The starting design was a 125-residue nanobody, modelled against a bacterial DUF1653 domain-containing protein.

Target sequence: MQLGIYRHYKGREYLVIGIAKYEENLEDMVIYQALYDDYTLWARKREVFEEQVDIPEAGYSGPRFQFVRPFTPEDLVAHPQALWTAR

Starting nanobody: DVQLVESGGGSVQAGGSLRLSCAASGKSSRILLMGWFRQAPGKEREGVAAGNTVDGSIYYADSVKGRFTVSLDNAENTVYLQMNSLKPEDTALYYCAAFFLFELDDGGRLLARYWGQGTQVTVSS

This is the structural model for those sequences.
């Protein structure tokens, strides 16, 4: 899995910062941060993050998250809060 | 652990120049990006400029483009900010930031960032 900017099928961008193990069952969890609003950190099973979806109500069929690019200097300048959350 | 040390701040009259530097110390062999941010009193922190240590690309915020120049010294894990044609609006606490790639024990990878304590730049009219 490449680290960097992914686009969710609803159009918003997220920074995938790494993969962590869920301690209880050792499943891979994708750790990612919203690049909007509160820059919330999220976790999701890797299997679910990487899946293909069919969302009839949105008229969409394709990857749930699509890799866009590695994190760039422009992204860093534009997103002071990326990986910069207090504590 | 990793420590970022900024230097070069100070007071200057409008139209003047200053050169900031930020050196990463410790065992920081995997810096991917280095950049500068600033925060003026009563304002939110904003990005100023950043560079990619791997491909050498540089990006500047519109407010400083043409006046500020970033340079990287990868051998010394150091980023510089040459600030020319300074304006009172450039008065702020300037922070260095660095993005690292860590390898985890299980072969996983993680992006992380570090930042310095900041260096004050004051531009008088």
């Amino acid at each position: 899995m490449q680290l960097g900017i992914y686009r969710h099928y609803k159009g918003r961008e997220y920074l995938v910062i790494g993969i962590a193990k869920y301690e209880e069952n050792l499943e891979d969890m994708v750790i990612y941060q919203a690049l909007y609003d509160d820059y919330t950190l999220w976790a999701r099973k890797r299997e679910v993050f990487e899946e293909q979806v069919d969302i009839p109500e949105a008229g969409y069929s394709g990857p749930r998250f699509q890799f866009v690019r590695p994190f760039t200097p422009e992204d860093l300048v534009a997103h002071p809060q990326a990986l910069w959350t207090a504590r | 652990d990793v420590q970022l040390v900024e230097s070069g701040g100070g007071s200057v009259q409008a139209g003047g120049s200053l050169r900031l530097s930020c050196a990463a110390s410790g065992k920081s062999s995997r810096i991917l990006l280095m950049g500068w941010f600033r925060q003026a009193p009563g304002k939110e922190r904003e990005g100023v400029a950043a560079g990619n240590t791997v491909d050498g690309s540089i990006y500047y915020a519109d407010s400083v483009k043409g006046r500020f120049t970033v340079s990287l010294d990868n051998a010394e894990n150091t980023v510089y900010l040459q600030m020319n044609s300074l304006k009172p609006e450039d008065t702020a606490l300037y922070y260095c930031a660095a993005f690292f790639l860590f390898e985890l024990d299980d072969g996983g990878r993680l992006l992380a960032r570090y930042w310095g304590q900041g260096t004050q730049v004051t531009v008088s009219s």

Residues are numbered sequentially along each chain, not by an antibody scheme. The structures and binding effects described here were all computed, so however plausible, they remain unmeasured predictions.

The nanobody covered a largely nonpolar surface. Its CDR1 residue L33 lay against target F71, T72, P73 and L76, in and beside a short helix. In CDR2, A50, N52 and Y59 gathered around target P73, while framework residues F37 and R45 met target L76/P80 and W84, respectively. In CDR3, F99 reached target F71, L76 and L83, and R113 also leaned on L83. Binder L111 nestled against target L3 and I17, forming a backbone-to-backbone hydrogen bond with the strand at I17.

The first variant, G51M/Y59E, was predicted to bind worse than the start. Binder position 51 only grazed target P73 with either residue. Glutamate at 59 still met target P73, E74 and V77, but it replaced an aromatic ring with a negative charge near E74. That may have been the cost, though the swaps were not separated. The start remained the parent sequence.

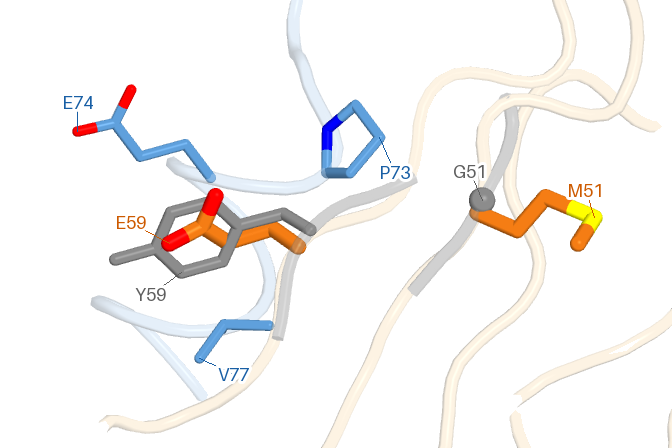
Binder swaps G51M/Y59E beside target P73, E74 and V77, with old side chains gray, new ones orange and target residues blue. These views use one predicted model apiece and draw its polar contacts as dashes; the text goes by what most predictions agree on, which may be fewer bonds.

L110V was predicted to be tolerated, leaving binding about the same. Leucine and valine at this CDR3 position both merely brushed target L3, I17 and G18, so shortening the side chain probably gave up little. The swap was not kept.

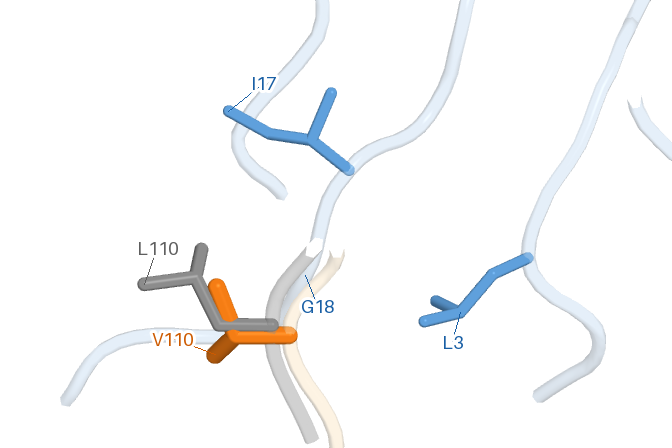
Binder swap L110V near target L3, I17 and G18.

L33I/L110A/A112Y was computed to be strongly unfavorable and was dropped. Binder I33 retained leucine's neighbors, target F71, T72, P73 and L76, and A110 stayed peripheral. Position 112 went from skimming target L83 to resting against A86, and binder R109 gained a backbone hydrogen bond with target I19. These contacts did not explain the loss, although isoleucine's branch near the backbone could have fitted poorly at 33.

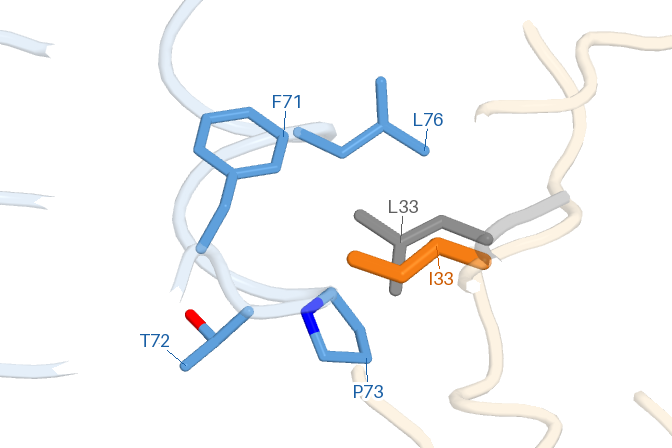
Binder swap L33I against target F71, T72, P73 and L76.

Y59F/R109E/R113K was expected to enhance affinity and became the parent sequence. Binder F59 held the same contacts with target P73, E74 and V77 without the hydroxyl, and position 109 remained on the fringe. Where R113 had simply leaned on target L83, lysine also reached T85 and hydrogen-bonded to the backbone of P80 and A82. Binder F99 meanwhile lost contact with target L76. A lysine ammonium group suits backbone carbonyl oxygens, making this a plausible source of the gain, though no swap was isolated.

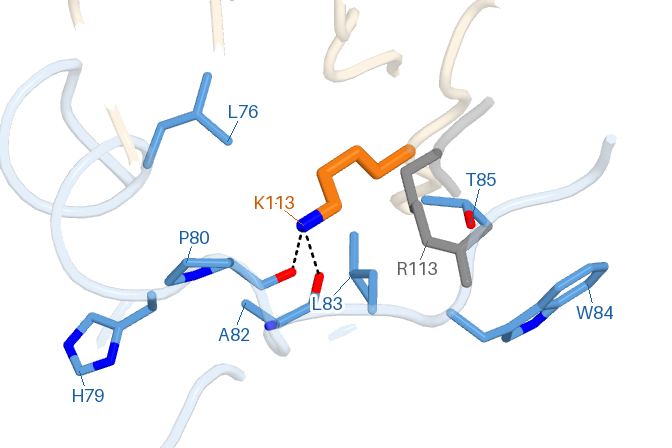
Binder swap R113K among target P80, A82, L83 and T85.

G108R/L110V was predicted to bind more tightly, and both swaps were carried forward. Glycine at CDR3 position 108 had made no lasting contact, whereas arginine hydrogen-bonded to the backbone of target I19. Binder L110, which in this parent rested against target I17, gave way to a valine that only brushed the area. Since L110V alone had been neutral earlier, the new bond to the strand was the likelier contributor.

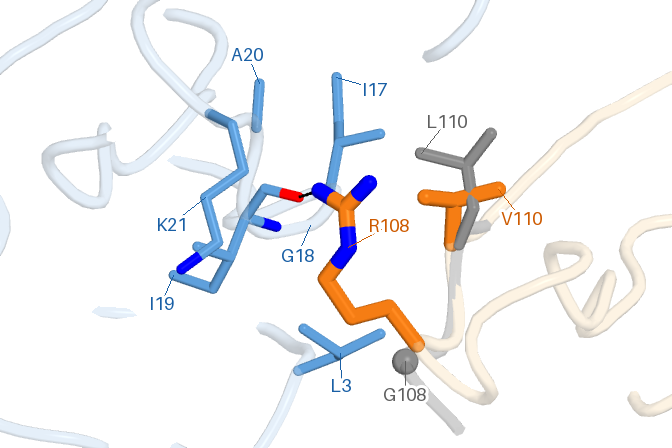
Binder swaps G108R/L110V alongside target L3 and I17 through K21.

For L33I/R108F, the prediction was much weaker binding, so the parent stood. Binder F108 lay against target I19 and K21 but could not supply arginine's hydrogen bond. I33 again kept the contacts of leucine, and binder K113 added one with target W84. The missing bond, the altered shape at 33, or both could have been responsible.

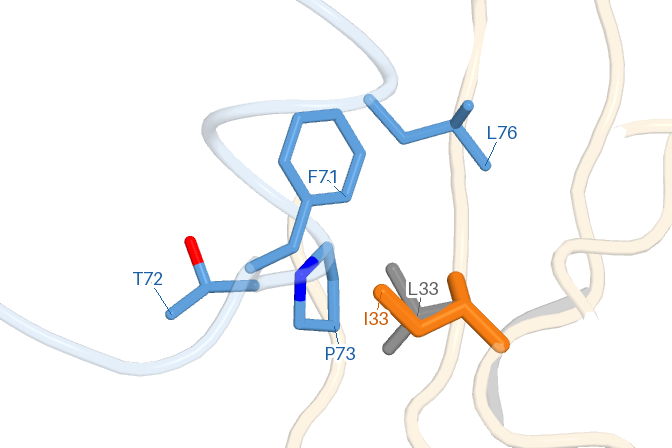
Binder swap L33I facing target F71, T72, P73 and L76.

The single swap F99L was predicted to be advantageous and joined the parent sequence. Phenylalanine in CDR3 had touched target L15, F71 and L83, while leucine kept only F71. Elsewhere, binder R108 settled against target I19. The smaller side chain may have let the loop seat more comfortably, but the local contacts alone did not account for the gain.

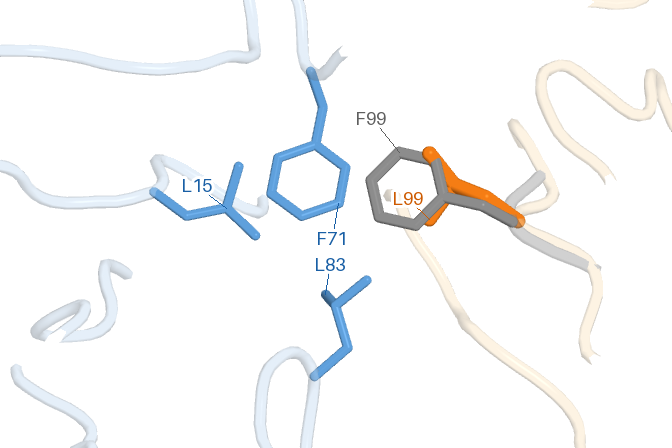
Binder swap F99L near target L15, F71 and L83.

G51S/L101Y/L111F was predicted to be severely damaging and was discarded. Binder position 51 stayed marginal to target P73, and Y101 made firmer contact with target L3 than leucine had. F111 preserved the backbone bond to target I17 and the contacts with L3 and I17, adding L15 and L83. Touching more of the target did not mean a better fit: the larger rings may have crowded the site, or serine may have disturbed CDR2.

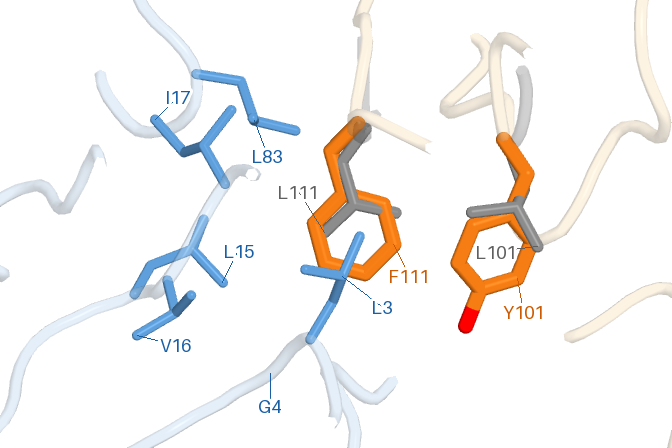
Binder swaps L101Y/L111F around target L3, L15, I17 and L83.

On its own, F59L was expected to reduce affinity sharply. Leucine still met target P73, E74 and V77, and binder W115 gained contact with target W84, so no lost partner explained the result. Aromatic faces stack well against proline rings, and leucine probably could not reproduce that fit over P73. Phenylalanine stayed.

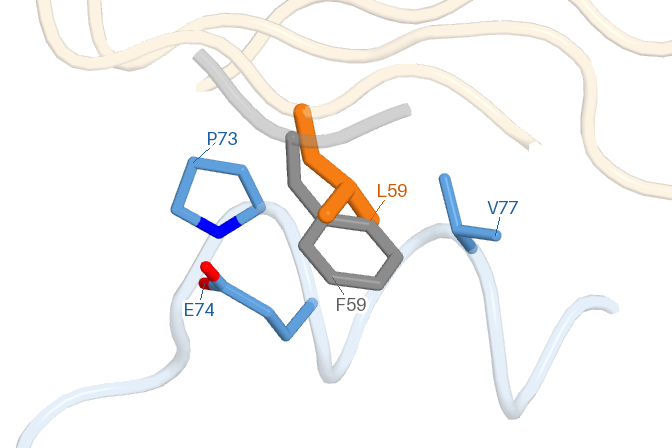
Binder swap F59L beside target P73, E74 and V77.

G35F/S57D/V110I was predicted to bind far worse and was not adopted. Binder G35 had scarcely reached target L76; phenylalanine there pressed against L76 and L83, while binder F37 lost L76 and R45 gained target P80. Positions 57 and 110 remained peripheral. One reading is that the new ring displaced an existing framework contact, although the other swaps may have contributed.

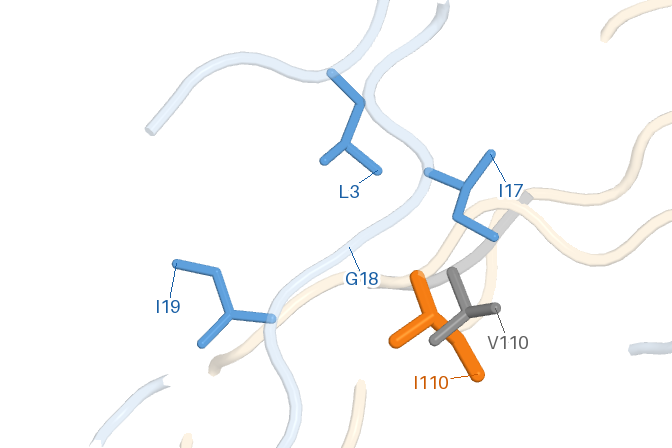
Binder swap V110I near target L3, I17, G18 and I19.

A50Y was computed to be highly unfavorable. Alanine in CDR2 had fitted against target P73 and L76, but with tyrosine the nanobody could not be placed reliably, so its new contacts were unknown. Most likely the space against the helix was too small for a ring. Alanine was retained.

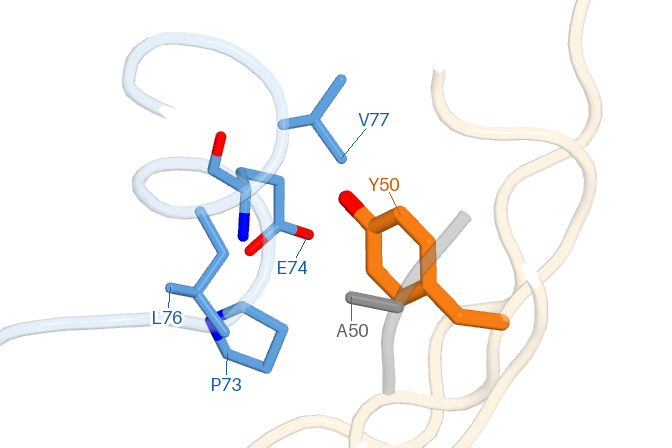
Binder swap A50Y with target P73, E74, L76 and V77.

R108K/L111V/Y114G was predicted to bind more weakly, leaving the parent unchanged. Binder K108 still touched target I19 but lacked the hydrogen bond. V111 kept target L3 and the backbone bond to I17 while losing its packing against I17, and G114 gave up a glancing contact with target T85. Binder R45 and W115 both picked up target W84, apparently too little to offset a looser hold on the strand.

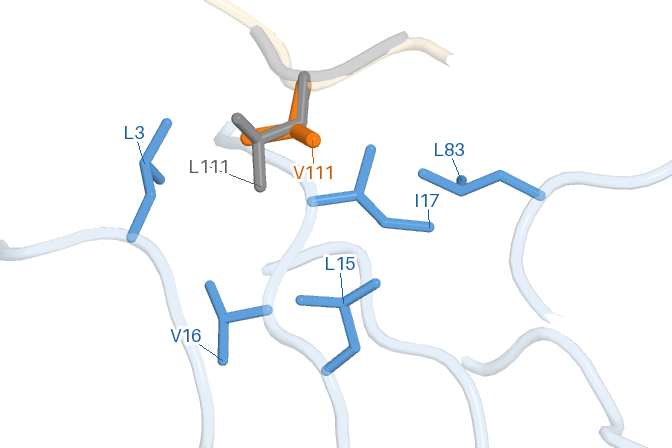
Binder swap L111V among target L3, L15, I17 and L83.

L33V/K113H was expected to reduce affinity and was set aside. Binder V33 kept the same target neighbors. H113 lay against target L15, F71 and L83, without the hydrogen bonds that K113 had made to P80, A82 and T85. Binder F37 and A97 gained target L83, and R45 gained P80, while binder R108 no longer lay against target I19. The added nonpolar contact may have been a poor exchange for those bonds.

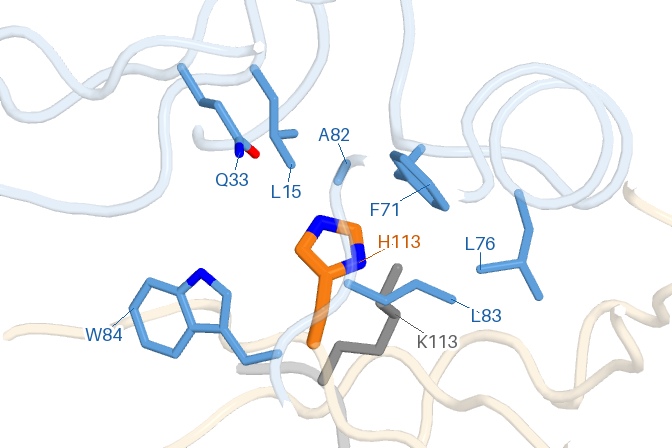
Binder swap K113H amid target L15, F71, A82 and L83.

With L99V, predicted binding was essentially unchanged. Binder V99 touched target L76 and L83 as well as leucine's partner F71, yet the wider reach brought no clear benefit. Either aliphatic side chain seemed to suit this nonpolar patch, and leucine stayed in the parent sequence.

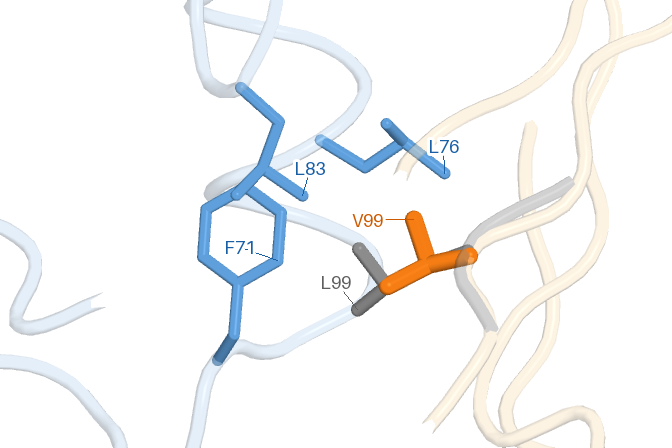
Binder swap L99V against target F71, L76 and L83.

L33H/R108D was predicted to be damaging and was not kept. Binder H33 gained a hydrogen bond to the backbone of target F71 and stayed against F71, T72 and P73, but lost L76. D108 lost arginine's hold on target I19 entirely, although binder V110 now met target I17. Aspartate is short and cannot donate a side-chain hydrogen bond, and histidine is more polar than leucine, so either swap could have mattered.

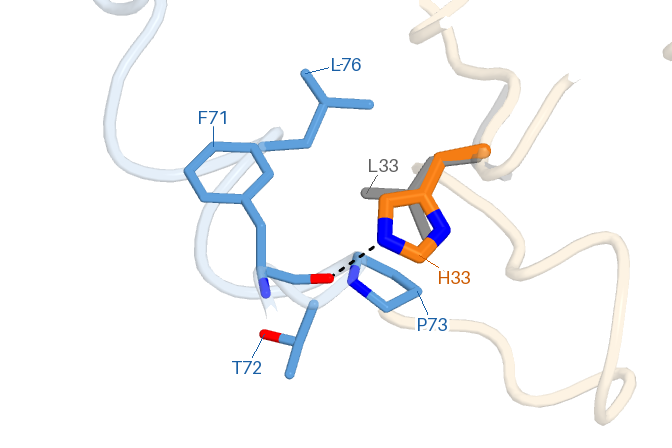
Binder swap L33H beside target F71, T72, P73 and L76.

G51R/F59D/L111D was predicted to bind much more weakly and was rejected. No dependable arrangement of the complex emerged. In the parent, binder G51 had grazed target P73, F59 had covered P73, E74 and V77, and L111 had sat against target L3 and I17. Placing carboxylates on these mostly nonpolar surfaces was probably costly, and arginine at 51 may have added strain.

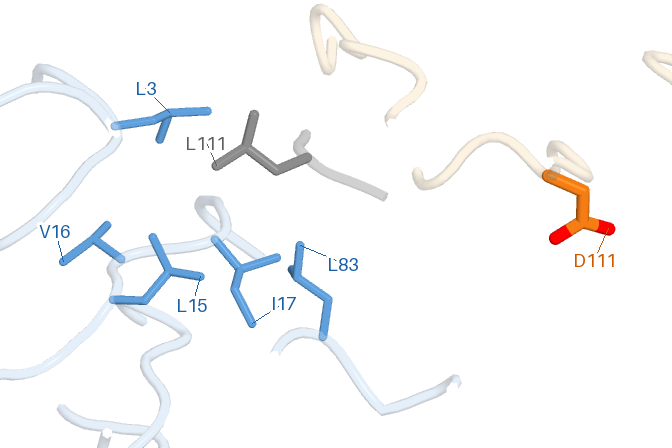
Binder swap L111D, laid onto the parent's pose, with target L3, L15, I17 and L83.

F59Y/V110L, which restored the starting residues at both positions, was computed to be about neutral and was not carried forward. Binder Y59 covered target P73, E74 and V77 just as phenylalanine had, consistent with the ring mattering more than the hydroxyl. L110 made fuller contact with target I17 than valine, to no evident advantage.

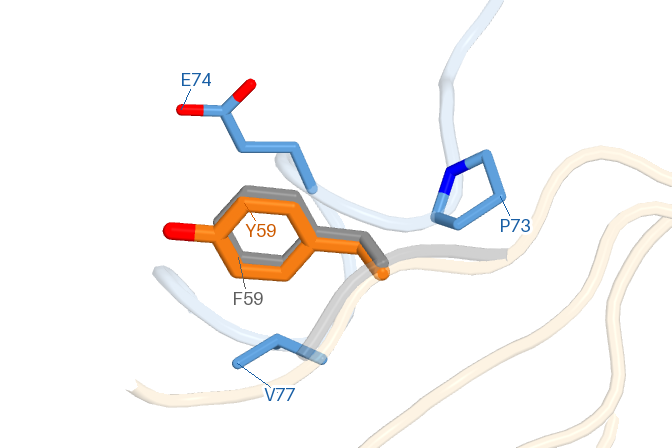
Binder swap F59Y next to target P73, E74 and V77.

R108I/K113Y was predicted to bind worse, and the parent stood. Binder I108 only skimmed target I19, and Y113 rested against target L83 and A86; neither retained its predecessor's hydrogen bonds. New framework contacts, from F37 to target L83 and from R45 and W115 to target W84, apparently did not compensate.

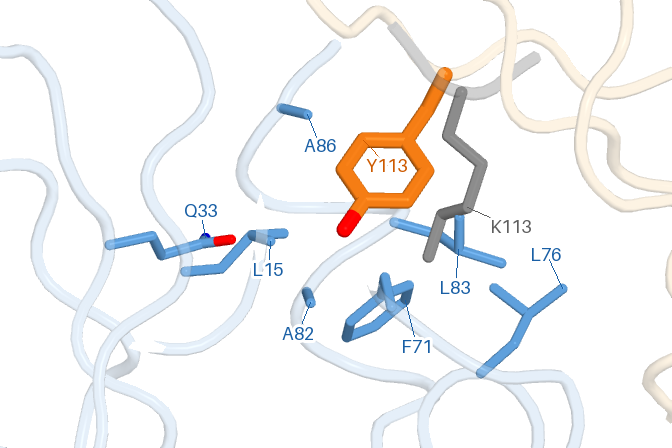
Binder swap K113Y near target A82, L83 and A86.

The best design overall was therefore Y59F/F99L/G108R/R109E/L110V/R113K. It was predicted to bind far better than the start, with a confidently modelled interface.

Final nanobody: DVQLVESGGGSVQAGGSLRLSCAASGKSSRILLMGWFRQAPGKEREGVAAGNTVDGSIFYADSVKGRFTVSLDNAENTVYLQMNSLKPEDTALYYCAALFLFELDDGREVLAKYWGQGTQVTVSS

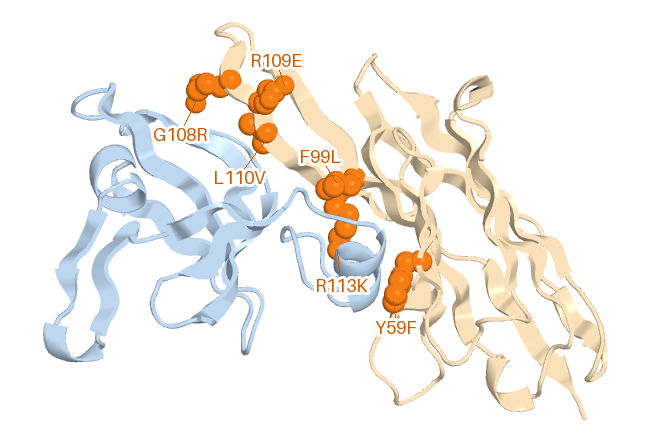
The whole final complex, with the target pale blue, the binder pale orange and side chains that differ from the start as orange spheres.

For this target, the predictions favored a closely fitted nonpolar interface supported by hydrogen bonds to the target backbone. Around target P73 and L76, they favored an aromatic ring at binder position 59, either phenylalanine or tyrosine, and a small alanine at 50, with F37 and N52 alongside. Leucine was the safest choice at 33 and at 111, which held target L3 and I17, although replacements there were only tried with other swaps. At 99, facing target F71, leucine was preferred to phenylalanine, and valine served about as well.

The favored polar anchors were binder R108, bonding to the backbone of target I19, and binder K113, bonding to that of target P80 and A82; framework W115 lay nearby against target T85 and R87. Binder position 110 accepted leucine or valine. The predictions argued against bulk at 50 and loss of the ring at 59. Less directly, through combined swaps, they also argued against rings at 35 or 111, acidic residues on the nonpolar patches, and trading the hydrogen bonds at 108 and 113 for extra hydrophobic contact.